Nanobody variants against a Bacillaceae tRNA methyltransferase

Target, a Bacillaceae tRNA methyltransferase (possibly one domain): MNIIQTLVNKKVNNITPKDLLKLSQQYQVYITPDQANKVAAILNGKNYNIYDAEHKKQILAQIENVTSKATAQQIDTIFQKLT

Starting nanobody, numbered sequentially along the chain: QVQLQESGGGLVQAGGSLRLSCAASGYIENIIFMGWYRQAPGKEREFVAAILLGVLPFYADSVKGRFTISRDNAKNTVYLQMNSLKPEDTAVYYCAALEKRHGYLYLYWGQGTQVTVSS

Structure prediction before any mutation:
Amino acid sequence: MNIIQTLVNKKVNNITPKDLLKLSQQYQVYITPDQANKVAAILNGKNYNIYDAEHKKQILAQIENVTSKATAQQIDTIFQKLT
Amino acid sequence: QVQLQESGGGLVQAGGSLRLSCAASGYIENIIFMGWYRQAPGKEREFVAAILLGVLPFYADSVKGRFTISRDNAKNTVYLQMNSLKPEDTAVYYCAALEKRHGYLYLYWGQGTQVTVSS
């Protein structure tokens, strides 16, 4: 894992609700501010490696639980751009 | 192949400002991270600022509030506005980019531009 992938993981593990709303606008993924708060809480402080398939699966499953299947699929398109 | 060209470095007095530019050329459609690292003599290269997925700026703690990264969508160029410069900001500043292509990630570096902040 190169030094930039390490920084990407660090940013993802410290992502803010404001960051998530910016991404949703750019990539046309609908999320509410409340959903952005819940997704940020899933990611923060967990030390996930998004380049690990099991961690990515765990993240997406948790996101589905606090949003919806449709929203989690849309967020997965963003993860696909990163990984 | 991606090529990165930095410009805008120079000598400036403490408290002054500089603006760095990094232009990307070549096969640039899949750049997902673009930003800046710096290296002072005798130190390891360290992160400064970047834009992730074209929209998410983030910064090292040492430069938050003083440096601003931005992107020109039309020119495939990122800029680093450096304000309130300190002697400890003296370093060679390197542009860096991460390209995702065919499921693989490729890391590119520019040649570097010298920033010298005199007290």

All structures and outcomes here are computed rather than measured, so real binding may differ.

Step 1 makes Leu56Phe and Pro57Ala in the binder's CDR2. Leu56 rests on target helix residues Asp19, Lys22 and Leu23, while Pro57 only grazes the target. The variant is predicted to associate far less readily than the starting design, which remains the baseline. Phe56 trades target Lys22 for Lys11 and Ile15, and binder Tyr37 loses target Ile4 and Leu7. The larger ring may unsettle the fit, though losing proline could also matter.

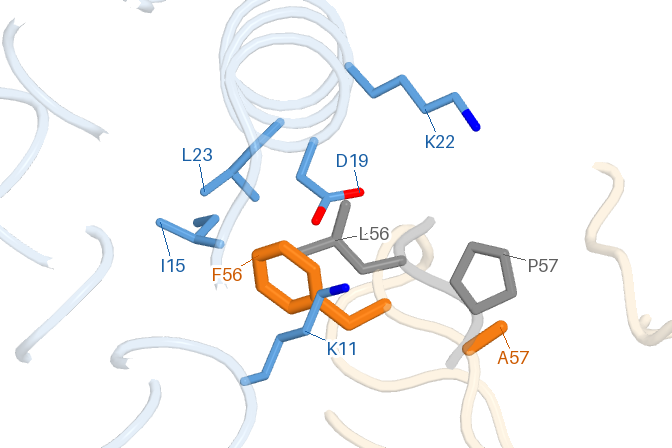
Leu56Phe and Pro57Ala near target Lys11, Asp19 and Leu23, with old side chains gray, new ones orange and target residues blue. The close-ups each come from a single predicted structure, whose polar contacts are dashed; the text counts only contacts that most of the models share.

Step 2 makes Leu52Val and Phe58Val in CDR2. Leu52 touches target Val8, Lys11 and Leu82, and Phe58 lies against the same lysine. The predicted consequence for complex formation is a loss. Val58 keeps the lysine contact, but Val52 hardly reaches even target Leu82, suggesting that valine is too short there.

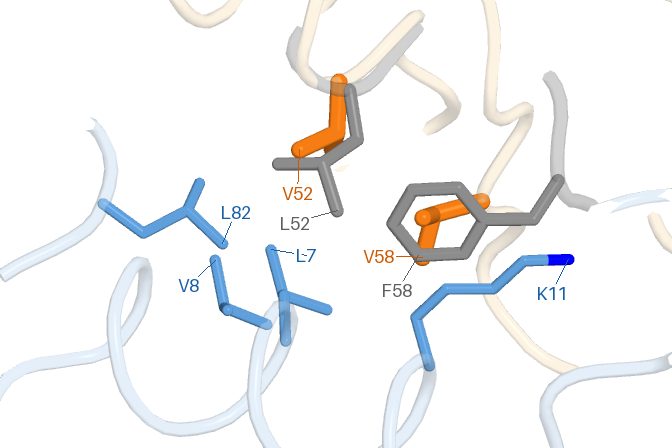
Leu52Val and Phe58Val near target Val8, Lys11 and Leu82.

Step 3 makes Leu56Arg, replacing the leucine on target Asp19, Lys22 and Leu23. Given this change, the variant is expected to fall far short of the baseline in binding. No reliable pose emerges. Although target Asp19 offers an opposite charge, the site probably needs compact nonpolar packing.

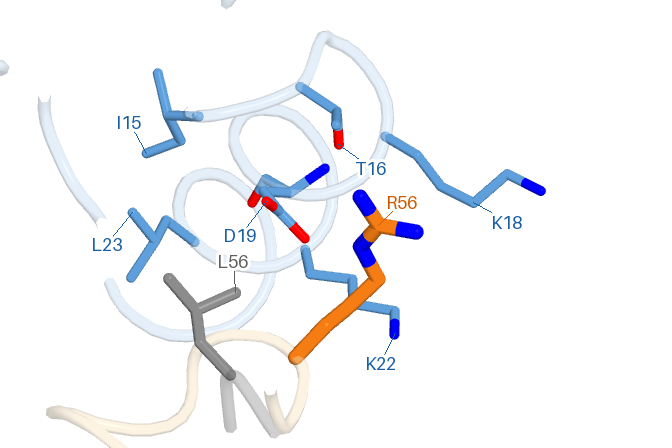
Leu56Arg laid onto the baseline pose, near target Asp19, Lys22 and Leu23.

Step 4 makes Leu52Asn, where leucine meets target Val8, Lys11 and Leu82. If the binder takes on this change, its predicted engagement is severely impaired. The variant cannot be placed with confidence. Burying an amide among nonpolar groups likely costs hydrogen bonds to water without replacing them.

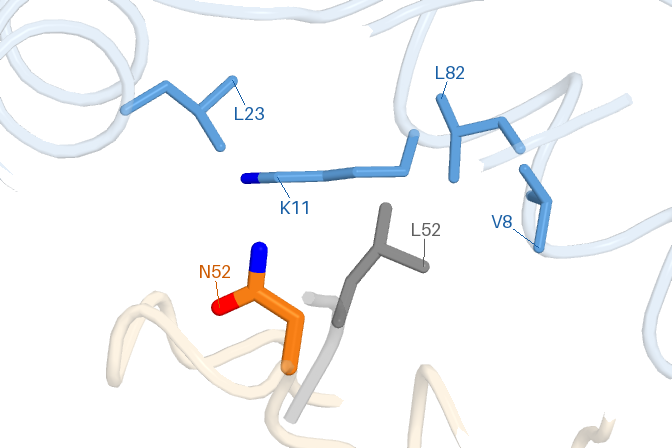
Leu52Asn laid onto the baseline pose, near target Val8, Lys11 and Leu82.

Step 5 makes Phe58Met, replacing the ring against target Lys11. The variant is predicted to associate more readily and becomes the baseline. Met58 touches both Leu7 and Lys11 of the target, and binder Leu56 also reaches that lysine. A flexible nonpolar chain may follow this helix surface better than phenylalanine does.

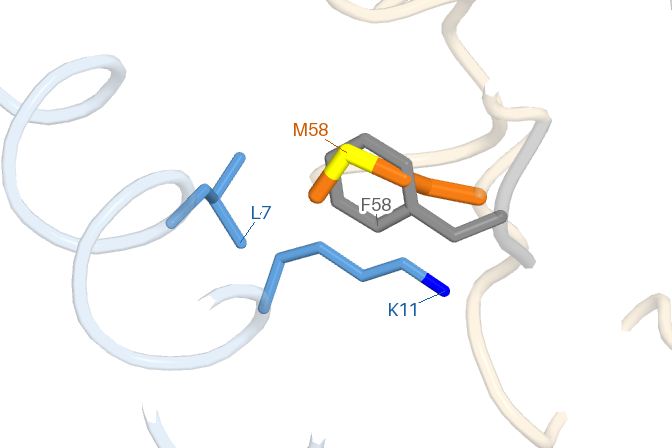
Phe58Met beside target Leu7 and Lys11.

Step 6 makes Phe33Met in CDR1 with Leu52Trp and Val55Gln in CDR2. In the baseline, Phe33 touches target Ile4 and Leu7, Leu52 target Lys11, and Val55 target Gln26. The modelled result is a loss in complex formation. Trp52 adds target Leu7 and Val8, and Gln55 hydrogen-bonds to target Lys22 and Gln26. However, Met33 loses target Ile4, binder Tyr37 loses target Ile3 and Ile4, and binder Leu53 loses target Leu23. The lost nonpolar packing may outweigh the additions.

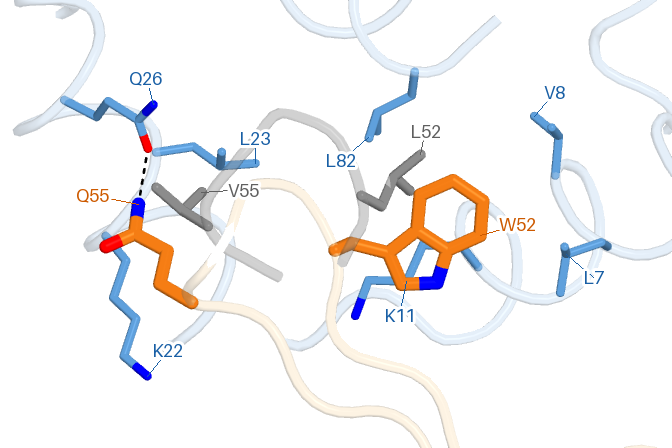
Leu52Trp and Val55Gln near target Leu7, Val8, Lys22 and Gln26.

Step 7 makes Arg101Ile at a CDR3 position without lasting target contact. The variant is expected to roughly equal the baseline in binding and is not kept. Ile101 also stays clear of the target, which probably explains the indifference, despite some shifted contacts elsewhere.

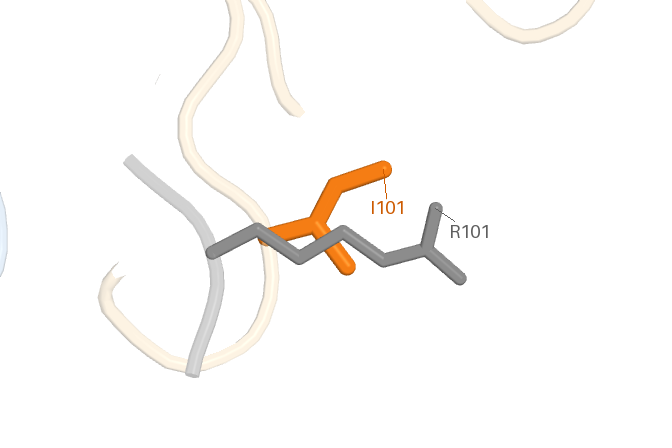
Arg101Ile, with no target residue close enough to draw.

Step 8 makes Gly54Glu and Met58Trp in CDR2. Gly54 has no stable contact, while Met58 covers target Leu7 and Lys11. With both changes, predicted engagement is about preserved, and the baseline stays. Glu54 hydrogen-bonds to target Gln26 and Trp58 keeps methionine's partners, but binder Leu56 and Trp109 lose target Lys11 and Ile3, respectively. The changes may be neutral or may cancel.

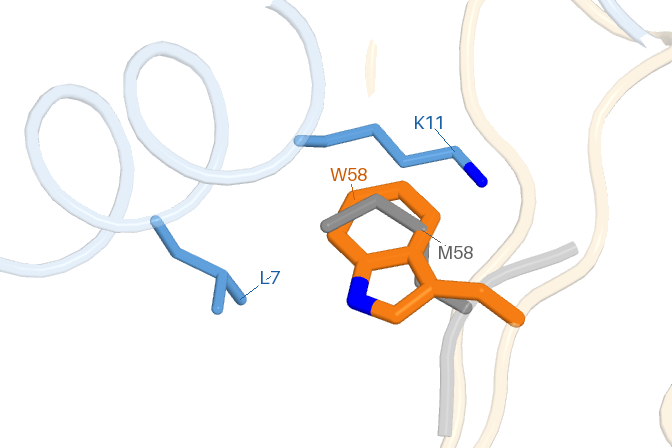
Met58Trp beside target Leu7 and Lys11.

Step 9 makes Leu52Gln, Leu53Met and Val55Ser. Leu52 touches target Lys11 and Val55 target Gln26, while Leu53 nestles among target Leu23, Tyr27 and Leu82, its backbone hydrogen-bonded to the tyrosine. The variant is predicted to associate far less readily than the baseline. Its placement is uncertain, plausibly because two polar substitutions erode CDR2's nonpolar face.

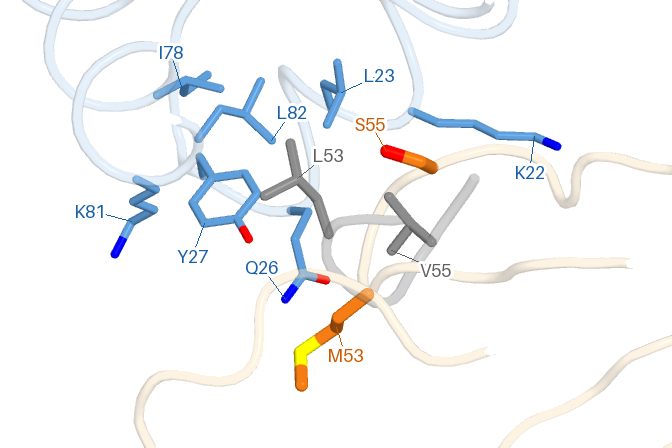
Leu53Met and Val55Ser laid onto the baseline pose, near target Leu23, Gln26 and Tyr27.

Step 10 makes Leu52Phe with Ala96Asp and Leu107Ile in CDR3. Leu52 touches target Lys11, Ala96 skims target Ile4, and Leu107 meets target Asn2 and Ile4. The computed effect on complex formation is a loss. Phe52 adds target Val8 and Leu82, but Asp96 has no lasting partner, Ile107 loses target Asn2, and binder Leu105 leaves target Gln5 and Tyr51. A charge near target Ile4 may disturb CDR3 packing, though no change is isolated.

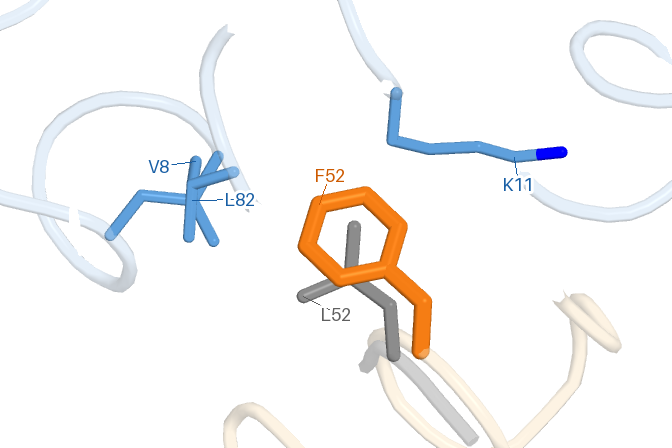
Leu52Phe near target Val8, Lys11 and Leu82.

Step 11 makes Phe33Leu, replacing the ring on target Ile4 and Leu7. Given this change, the variant is expected to fall short of the baseline in binding. Leu33 only brushes those residues and target Val8, so the position appears to need the ring's reach as well as its nonpolar character.

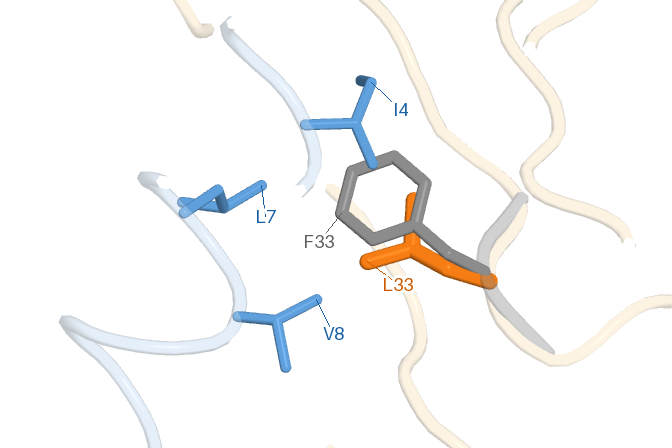
Phe33Leu near target Ile4, Leu7 and Val8.

Step 12 makes Leu56Tyr and, in CDR3, Leu105Gln. Leu56 contacts target Lys11, Asp19, Lys22 and Leu23, and Leu105 rests on target Gln5 and Tyr51. If the binder takes on both, engagement is expected to be greatly impaired. No dependable pose results. As in step 1, a ring at 56 may be too bulky, and glutamine may weaken CDR3 packing.

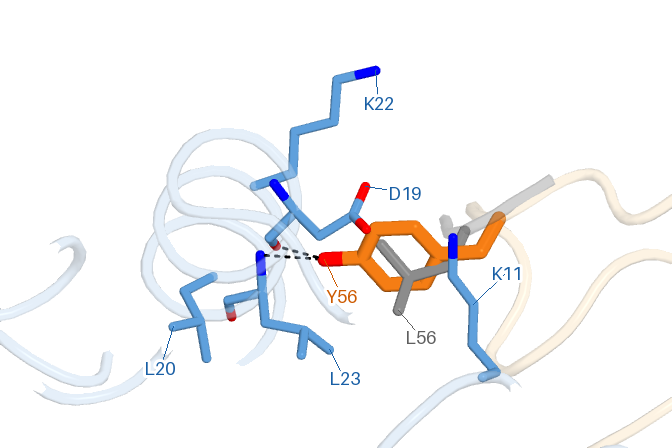
Leu56Tyr near target Lys11, Asp19, Lys22 and Leu23.

Step 13 makes Met34Ile in CDR1 and Gly54Val, neither at a residue in steady target contact. The variant is predicted to associate more readily and becomes the baseline. Val54 leans on target Gln26 and binder Val55 gains target Lys22, although binder Leu53 loses its hydrogen bond and binder Leu56 leaves target Lys11. Wider helix coverage may help, but Ile34, still off the interface, could act indirectly.

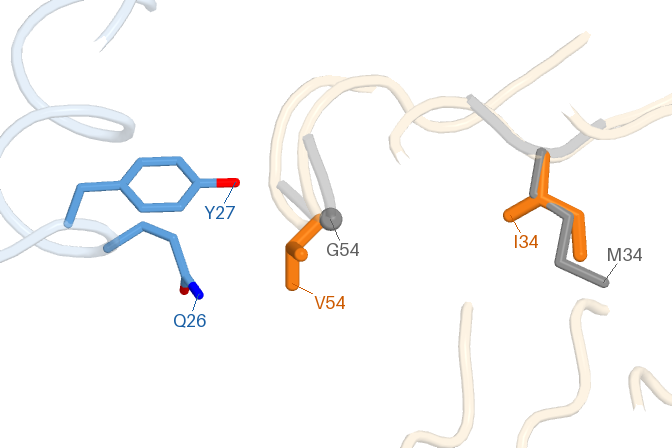
Gly54Val and Met34Ile, with target Gln26 and Tyr27.

Step 14 makes Met58Glu and Leu105Arg. Met58 lies on target Leu7 and Lys11, and Leu105 on target Gln5 and Tyr51. The predicted consequence is a loss in complex formation. Glu58 forms salt bridges with target Lys10 and Lys11, while Arg105 abandons leucine's partners to hydrogen-bond with the backbone of target Thr83. The new polar bonds, which compete with water, may not repay the lost packing.

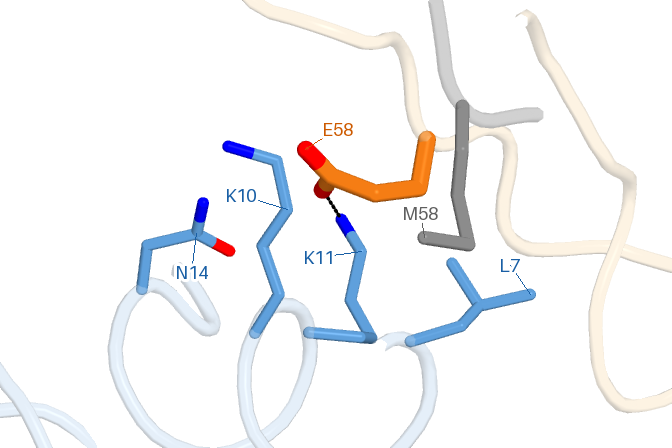
Met58Glu near target Leu7, Lys10 and Lys11.

Step 15 makes Ile32Leu in CDR1, Leu56Tyr and Leu107Asp. Ile32 touches target Leu82, Leu56 the target helix around Leu23, and Leu107 target Asn2 and Ile4. The variant is expected to fall far below the baseline in binding. Its contacts cannot be assigned reliably, but bulk at 56 and charge beside target Ile4 are both plausible causes.

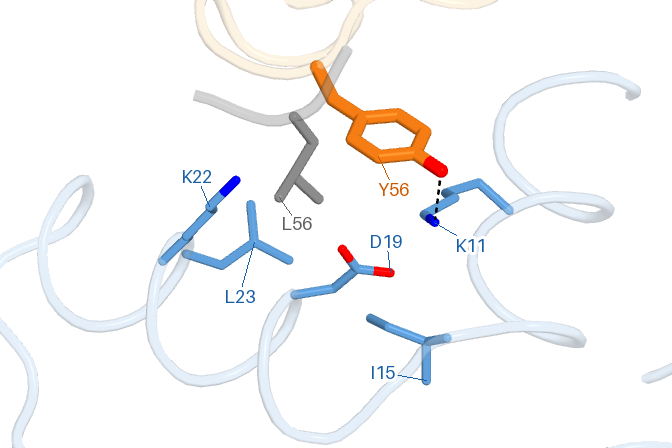
Leu56Tyr near target Ile15, Asp19, Lys22 and Leu23.

Step 16 makes Phe33Tyr, Leu53Pro and Leu107Asn. Phe33 and Leu107 share target Ile4, and Leu53 sits against target Leu23, Tyr27 and Leu82. With these changes, modelled engagement is severely impaired. No convincing complex emerges. Proline may distort CDR2, while the hydroxyl and amide may suit the nonpolar patch poorly.

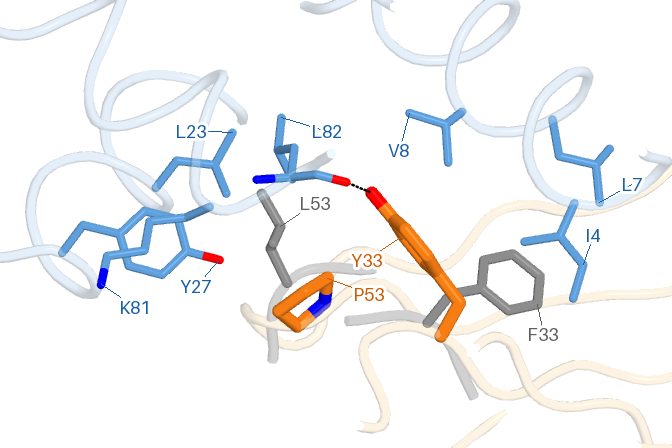
Phe33Tyr and Leu53Pro near target Ile4, Leu7, Leu23 and Tyr27.

Step 17 makes Val54Glu, Pro57Lys and, in CDR3, Leu98Met. Val54 touches target Gln26, Pro57 grazes target Lys11 and Lys22, and Leu98 meets target Ile4. The variant is predicted to associate more readily and becomes the baseline. Glu54 hydrogen-bonds to target Gln26, Met98 adds target Gln5, and Lys57 has no stable partner. Binder Leu53 regains its backbone bond to target Tyr27. The hydrogen bonds and methionine's reach may both contribute, but their shares cannot be separated.

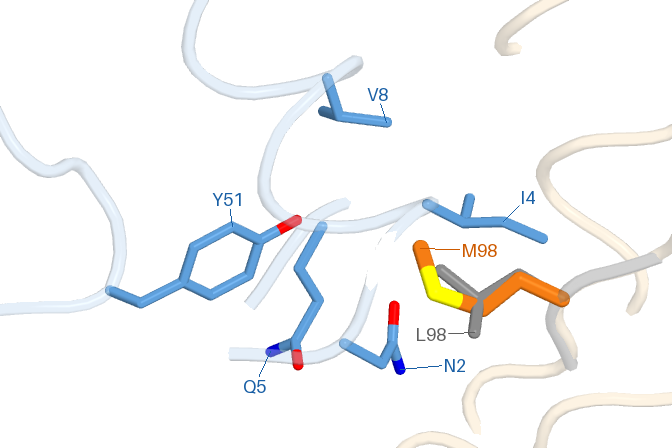
Leu98Met near target Ile4 and Gln5.

This variant is the best overall and is predicted to bind far better than the start, from which it differs by Met34Ile, Gly54Glu, Pro57Lys, Phe58Met and Leu98Met.

Final sequence: QVQLQESGGGLVQAGGSLRLSCAASGYIENIIFIGWYRQAPGKEREFVAAILLEVLKMYADSVKGRFTISRDNAKNTVYLQMNSLKPEDTAVYYCAAMEKRHGYLYLYWGQGTQVTVSS

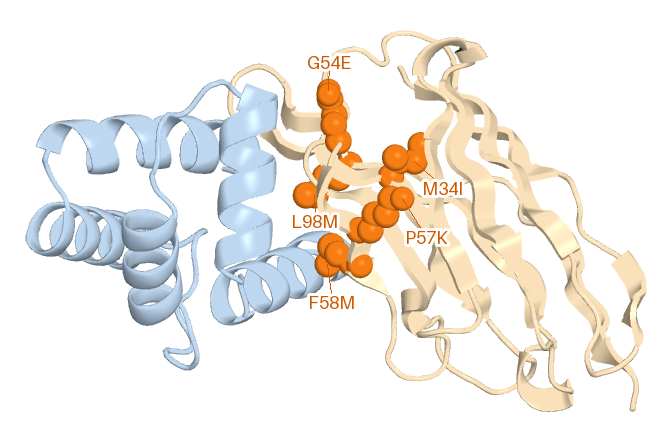
The whole final complex, with the target pale blue, the binder pale orange and side chains that differ from the start as orange spheres.

The predictions favor a largely nonpolar binder face fitted to the target's helices. In CDR2 they favor leucine at 52 against target Val8 and Leu82, at 53 against target Leu23, Tyr27 and Leu82, and at 56 against target Asp19, Lys22 and Leu23. Methionine suits 58, over target Leu7 and Lys11. Valine or glutamate at 54 reaches target Gln26 alongside binder Val55, though neither is tested alone.

Around target Ile3, Ile4, Gln5 and Leu7, the favored binder keeps phenylalanine at 33, methionine or leucine at 98, leucines at 105 and 107, and framework Tyr37, Phe47 and Trp109. Single changes argue against asparagine at 52, arginine at 56 and leucine at 33. Combined changes also suggest avoiding rings at 56, smaller or larger residues at 52, proline at 53, and polar residues at 105 or 107, and not trading nonpolar packing for extra polar bonds.